# Shaping a nanobody against endoribonuclease YbeY

The target was endoribonuclease YbeY from Mycoplasmatota, or possibly one domain of it.

Target sequence: MINHFDLKKVPPSIKEDFSEILKIINQCFSSHFKVKNNLFYELSFVSEKQSLQLNSSLRNKEYVADIISVCLWENAEIITPLLGEIFICSKKIAKDAIKYDVNFWYLLIRMIIHGLLHLLEFDHEQSDAYEYVTLTIQEQIVNKVIKTAKKKIWKNQELLSLLG

Starting nanobody, numbered sequentially rather than by an antibody scheme: QVQLVESGGGLVQAGGSLRLSCAASGYTLDHTVFGWFRQAPGKEREGVAAMINSDGFTLYADSVKGRFTISRDKGKNTVYLQMDSLKPEDTATYYCAAVGFSPGKKGSVHWGQGTQVTVSS

Predicted structure:
Amino acid sequence: MINHFDLKKVPPSIKEDFSEILKIINQCFSSHFKVKNNLFYELSFVSEKQSLQLNSSLRNKEYVADIISVCLWENAEIITPLLGEIFICSKKIAKDAIKYDVNFWYLLIRMIIHGLLHLLEFDHEQSDAYEYVTLTIQEQIVNKVIKTAKKKIWKNQELLSLLG
Amino acid sequence: QVQLVESGGGLVQAGGSLRLSCAASGYTLDHTVFGWFRQAPGKEREGVAAMINSDGFTLYADSVKGRFTISRDKGKNTVYLQMDSLKPEDTATYYCAAVGFSPGKKGSVHWGQGTQVTVSS
Repeated sequence: MINHFDLKKVPPSIKEDFSEILKIINQCFSSHFKVKNNLFYELSFVSEKQSLQLNSSLRNKEYVADIISVCLWENAEIITPLLGEIFICSKKIAKDAIKYDVNFWYLLIRMIIHGLLHLLEFDHEQSDAYEYVTLTIQEQIVNKVIKTAKKKIWKNQELLSLLG
Repeated sequence: QVQLVESGGGLVQAGGSLRLSCAASGYTLDHTVFGWFRQAPGKEREGVAAMINSDGFTLYADSVKGRFTISRDKGKNTVYLQMDSLKPEDTATYYCAAVGFSPGKKGSVHWGQGTQVTVSS
């Protein structure tokens, strides 16, 4: 997994660690999905206004979304190297983290992984089985990312409290 | 063509145990997640347990954590659900599902026909 993003547009509060966390996410995804070719995605941070506009135009929804995925291979018979783009509203995620009493980094990591799973979902209809299995894969990857980040980047108490 | 066949259901008293089996045929299990689901009369079908085939990672519904265990024989096409400390509310038809993910191919869901579990008080 390879990604493109503008480091200058990363929110200052996460800028120090974000690039390395995203590398860990990409590595965990690549090991889970054993693909022949490198797969690319674009990642963009957006304002609440931009999130609302994208959600309205792409999904006909009238609320600020934490994450929006745009799959560029959705109508293709074969998955292309460019999967698509993920739009992240970090302000919405921060608000949800406070609302649900969840660590911000944990929630951000979960949302990115969720968005990537949606980019890898090709032409299949929703069903309860598919949703539950997708959640299982999501939680496995989240656990691997957090474990790796704890060893390589974060030795602080915040992530330790998330693990209990 | 993938086929899943559940077995091991039956009538059991509260506090008892059952082991469900799900025999899979017609494909390799690479890139597959197995799930057990259940549906009680008049209720929506719900996920009970899931296991990622490649490394054995599991996820359980809160209502069954500590009582149910999903497992698989390595090298065999059979998935199990060990159900311990059974309660009357566990009474349902239990379904096995296999969900395939593959880059460059459509995802797939295959269901078994179900096996009945009845827990008497």

All structures and binding changes came from a computer model's view of each variant's interface, and none was measured.

## 1. P103M

Replacing proline with methionine in the nanobody's CDR3 loop, P103M, was predicted to destabilize the complex. The proline had only grazed target F33 and I79. With methionine, the nanobody could not be placed reliably, so there were no new contacts to interpret. Proline restricts the backbone, and the starting loop may have depended on that restraint. The substitution was dropped.

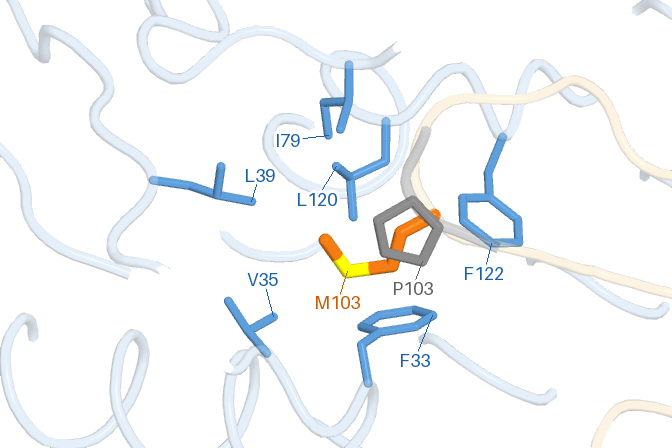
P103M, with the old side chain in gray, the new one in orange, and target residues including F33, I79 and L120 in blue. Dashes in these pictures mark polar contacts in a single prediction; the discussion ignores those that don't recur across predictions.

## 2. G104A

G104A, one step along CDR3, left predicted binding about the same. The glycine had brushed target E77, I78 and I79, whereas alanine rested against W73 and I78. Nanobody L59 also gained contacts with target Y132 and E139. A single methyl group perhaps buried too little surface to matter, and the starting design stayed in place.

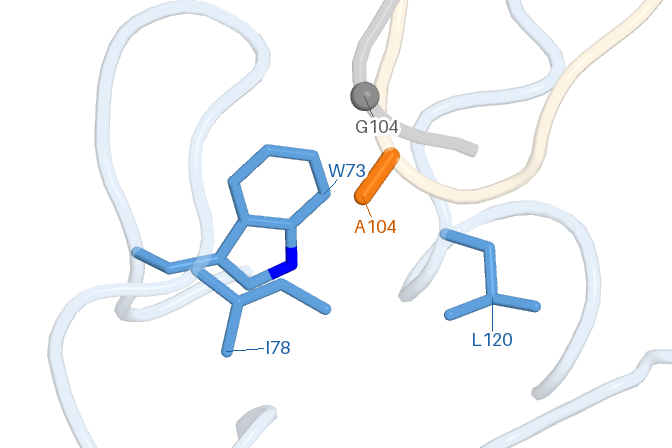
G104A beside target W73, I78 and L120, with the old nanobody overlaid on the new pose.

## 3. G107L

The CDR3 substitution G107L was expected to hurt binding. The glycine had no consistent contact with the target, and the leucine variant gave no dependable model of the complex. Glycine can adopt backbone angles that leucine tolerates poorly, so the cost may have lain in the shape of the loop. Glycine was retained.

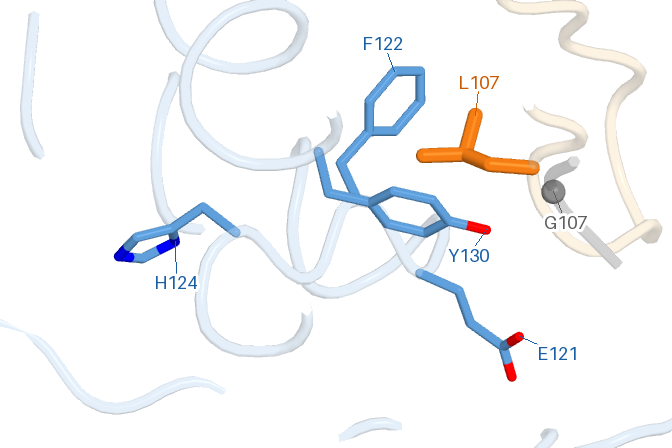
G107L with target E121, F122, H124 and Y130.

## 4. G104M

G104M was predicted to stabilize the complex. In place of glycine's glancing contacts with target E77, I78 and I79, methionine lay against W73 and L83, and its backbone formed a hydrogen bond with that of target L120. Nanobody V109 lost its contact with target Y130.

A long, flexible, nonpolar side chain probably reached into this hydrophobic patch in a way alanine could not. The variant became the best design so far.

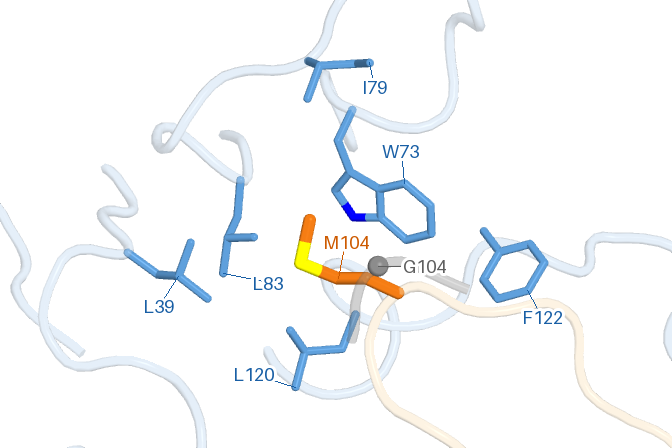
G104M among target residues including W73, L83 and L120.

## 5. V109E

Added to that design, V109E in CDR3 was expected to help. Valine had sat against target A129, while glutamate formed a hydrogen bond with target S127. Elsewhere, nanobody L59 gained a contact with target Y132, and nanobody V99 lost one with target A129.

A carboxylate can accept a hydrogen bond from serine, which valine's side chain cannot, and this plausibly contributed to the gain. V109E was carried forward with G104M.

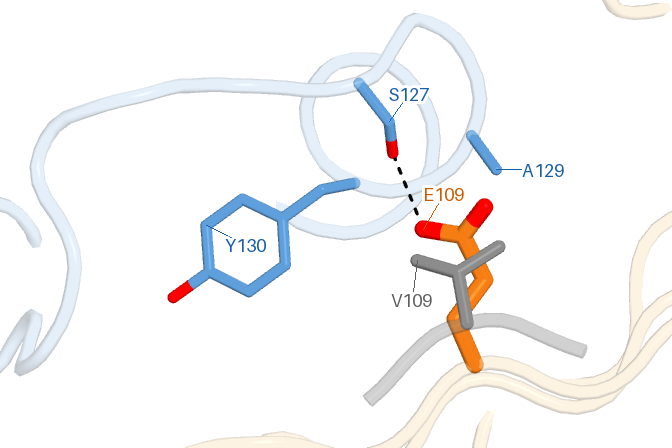
V109E alongside target S127, A129 and Y130.

## 6. F57W

Enlarging an aromatic residue in CDR2 with F57W made little difference to predicted stability. Phenylalanine had covered T136, E139 and Q140 on a target helix. Tryptophan kept the latter two and traded T136 for N143, while the backbone hydrogen bond from nanobody A61 to target Y132 disappeared. The larger ring seemed to shift the contact along the helix without improving it, and it was not adopted.

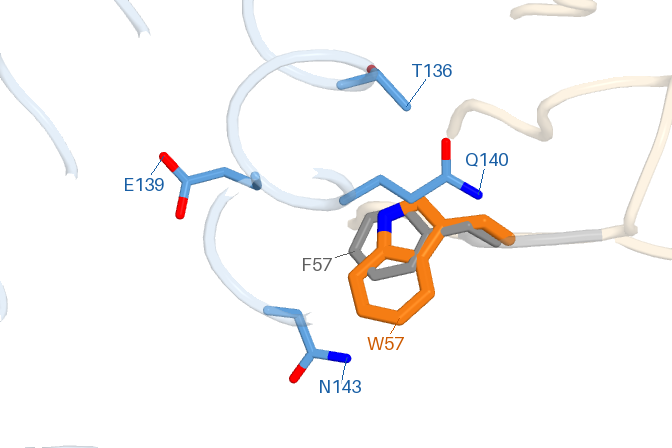
F57W with target T136, E139, Q140 and N143.

## 7. V99L

V99L in CDR3 was predicted to destabilize the complex. Valine had touched target Y130 and V133, and leucine touched A129 and V133 instead. Target Y130 picked up hydrogen bonds to the backbones of nanobody G100 and S108, plus a contact with nanobody E109.

These added contacts did not explain the decline. Compact, beta-branched valine may simply have suited the space or the local backbone better, and it was kept.

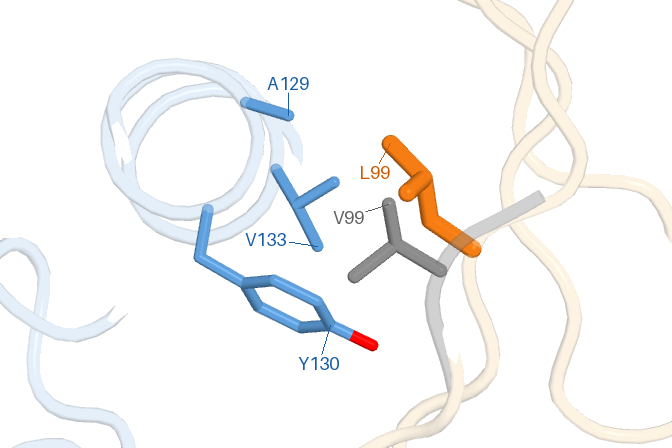
V99L next to target A129, Y130 and V133.

## 8. V99W

Tryptophan at the same position, V99W, was expected to hurt binding severely. Where valine had fitted against target Y130 and V133, the variant yielded no trustworthy arrangement. Taken with the leucine result, this suggested limited room against the target helix, since the bigger side chain carried the bigger penalty. Valine again stayed.

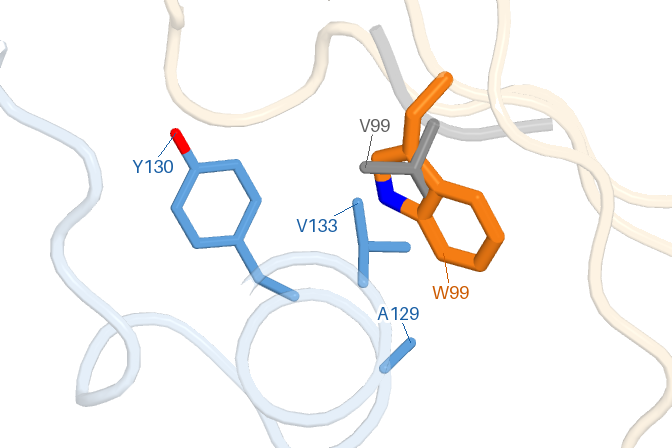
V99W with target A129, Y130 and V133.

## 9. F57L

F57L was predicted to destabilize the complex strongly. Phenylalanine had spanned target T136, E139 and Q140, but with leucine the nanobody's position became uncertain. Because tryptophan had been tolerated, the likely requirement was a broad, flat ring able to lie across the carbon portions of these polar side chains. Hydrophobicity alone did not seem enough, and the variant was discarded.

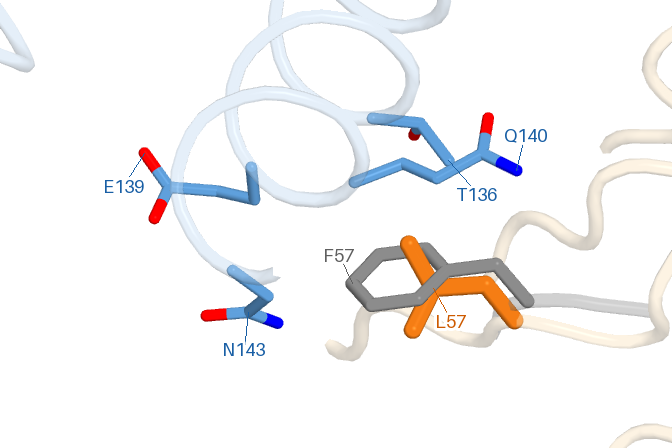
F57L beside target T136, E139, Q140 and N143.

## 10. A50G

Removing one methyl group from CDR2 with A50G was expected to hurt a great deal. Alanine had nestled against target Y132 and T136, which glycine hardly reached. Target Y132 also lost its contact with nanobody L59 and its hydrogen bond to the backbone of nanobody A61. Farther away, nanobody P103 parted from target L120.

The methyl probably filled a small gap that helped seat its neighbours, though glycine's flexibility could also have contributed. Alanine remained.

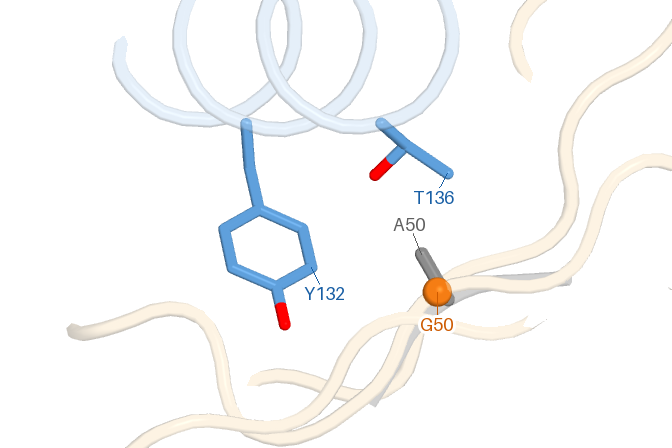
A50G with target Y132 and T136.

## 11. V33I

The CDR1 substitution V33I was predicted to be roughly neutral. Isoleucine met the same target residues as valine, V133 and I137. Both side chains are nonpolar and beta-branched, and the extra carbon apparently found nothing useful to add. The best design so far was unchanged.

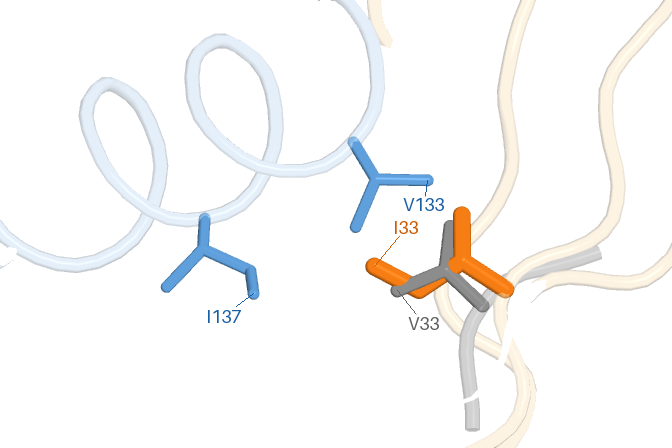
V33I next to target V133 and I137.

## 12. F101Y

Adding a hydroxyl group in CDR3 with F101Y was predicted to stabilize the complex. Phenylalanine had contacted target F33, L120, E121, Y130 and I137. Tyrosine kept F33 and I137, exchanged the others for H32 and F122, and formed a hydrogen bond with H32. Nanobody V33 lost touch with target I137.

Tyrosine likely suited this site because it offered a ring to the hydrophobic residues and a polar partner to the histidine. The best design so far became F101Y+G104M+V109E.

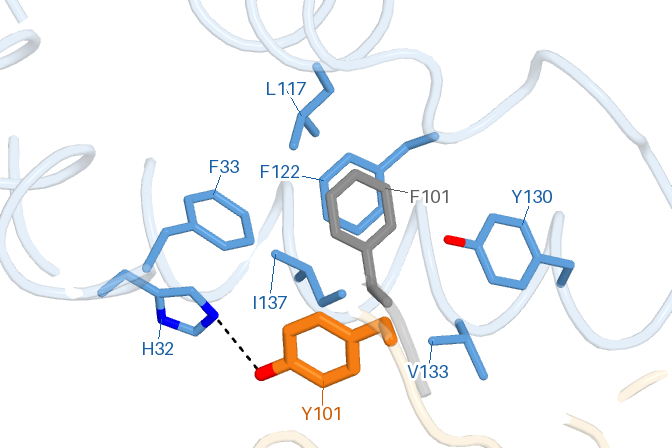
F101Y among target residues including H32, F33, F122 and I137.

## 13. L59Y

On that background, L59Y in CDR2 was expected neither to help nor to hurt. Tyrosine lay against target Y132, L135, T136 and E139, as leucine had, but the backbone hydrogen bond from this position to Y132 was gone. Nanobody F57 also lost its contact with target T136. The surface seemed to accept a ring without rewarding it, so leucine was kept.

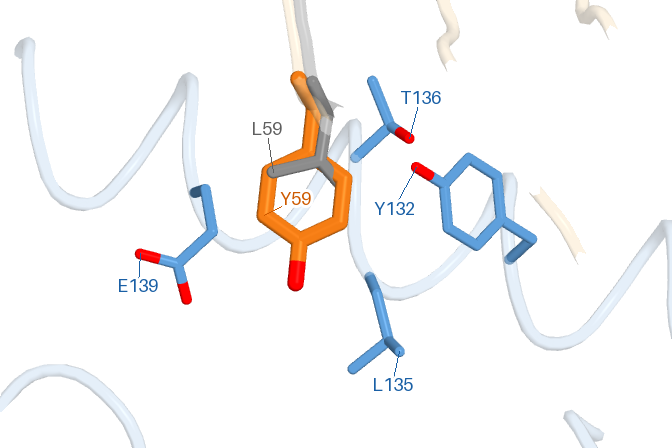
L59Y alongside target Y132, L135, T136 and E139.

## 14. P103M

P103M, this time added to F101Y+G104M+V109E, left predicted stability essentially unchanged. By now the proline rested on target F33 and L120. Methionine preserved both contacts and extended to target V35 and L39, but was not carried forward.

The same substitution had been unfavourable in the starting design. The intervening changes may have anchored CDR3 well enough to make proline's stiffness less important, although no variant showed which of them mattered.

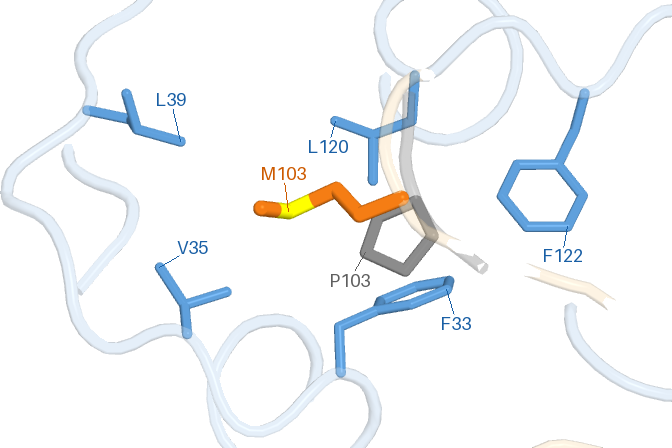
P103M with target F33, V35, L39, L120 and F122.

## 15. E109K

Reversing a charge with E109K was predicted to destabilize the complex sharply. Glutamate had formed a hydrogen bond with target S127, whereas the lysine variant could not be positioned with any certainty. Lysine's charged amine cannot accept a hydrogen bond, and its longer chain may have fitted poorly. S127 also sits just before the start of a target helix, a location that generally favours negative charge. Glutamate stayed.

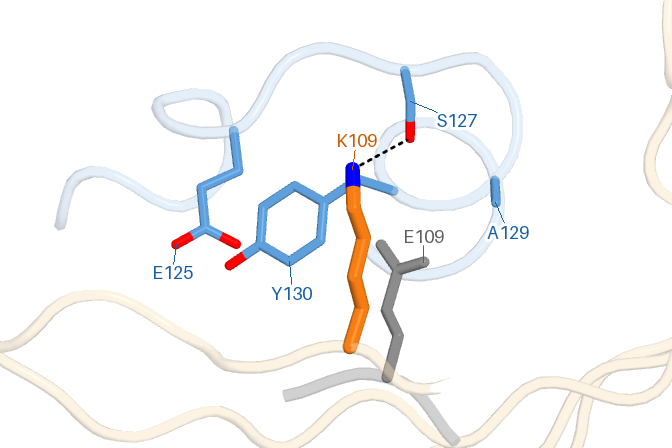
E109K beside target E125, S127, A129 and Y130.

## 16. P103I

P103I had no appreciable effect on expected binding. Proline had touched target F33 and L120, and isoleucine retained only L120. Together with the methionine result on this background, that suggested a position tolerant of different nonpolar shapes. The substitution was not kept.

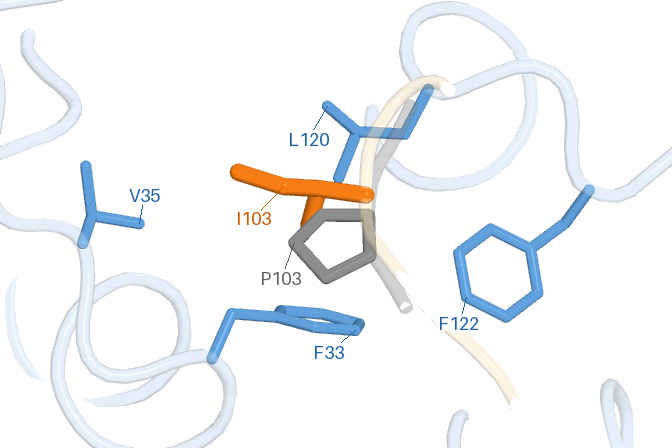
P103I with target F33, V35, L120 and F122.

## The final design

The best design overall was F101Y+G104M+V109E, with all three substitutions in CDR3. It was predicted to form a far more stable complex than the starting nanobody, although confidence in its modelled interface was only moderate.

Final sequence: QVQLVESGGGLVQAGGSLRLSCAASGYTLDHTVFGWFRQAPGKEREGVAAMINSDGFTLYADSVKGRFTISRDKGKNTVYLQMDSLKPEDTATYYCAAVGYSPMKKGSEHWGQGTQVTVSS

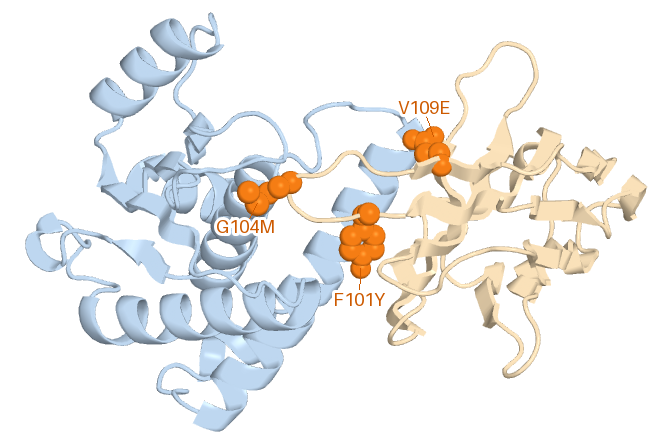
The whole final complex, with the target in pale blue, the nanobody in pale orange, and the side chains introduced by F101Y+G104M+V109E as orange spheres.

## What this target wants from a binder

The predictions favoured a CDR3 that combined hydrophobic contact with well-placed hydrogen bonds. At nanobody position 101, that meant a tyrosine bonding to target H32 while lying against F33, F122 and I137. Position 104 did best with a long nonpolar side chain, methionine, which finished against target W73, I78 and L120 with a backbone hydrogen bond to L120. Position 109 favoured glutamate as a partner for target S127.

Along the target's helical stretch from D128 to N143, the predictions favoured preserving the existing fit: alanine at nanobody position 50, compact valine at 99 and an aromatic ring at 57. Nanobody F37, A61 and W111 also contacted this stretch, R45 formed a salt bridge with target D128, and nanobody D55 hydrogen-bonded to target Q140, but none of these was varied.

The changes to avoid, according to the predictions, were glycine at nanobody position 50, leucine at 57 or 107, extra bulk at 99 and lysine at 109. Larger side chains at 33, 57, 59 and 103 brought no expected benefit, and replacing P103 with methionine was tolerated only after the rest of CDR3 had changed.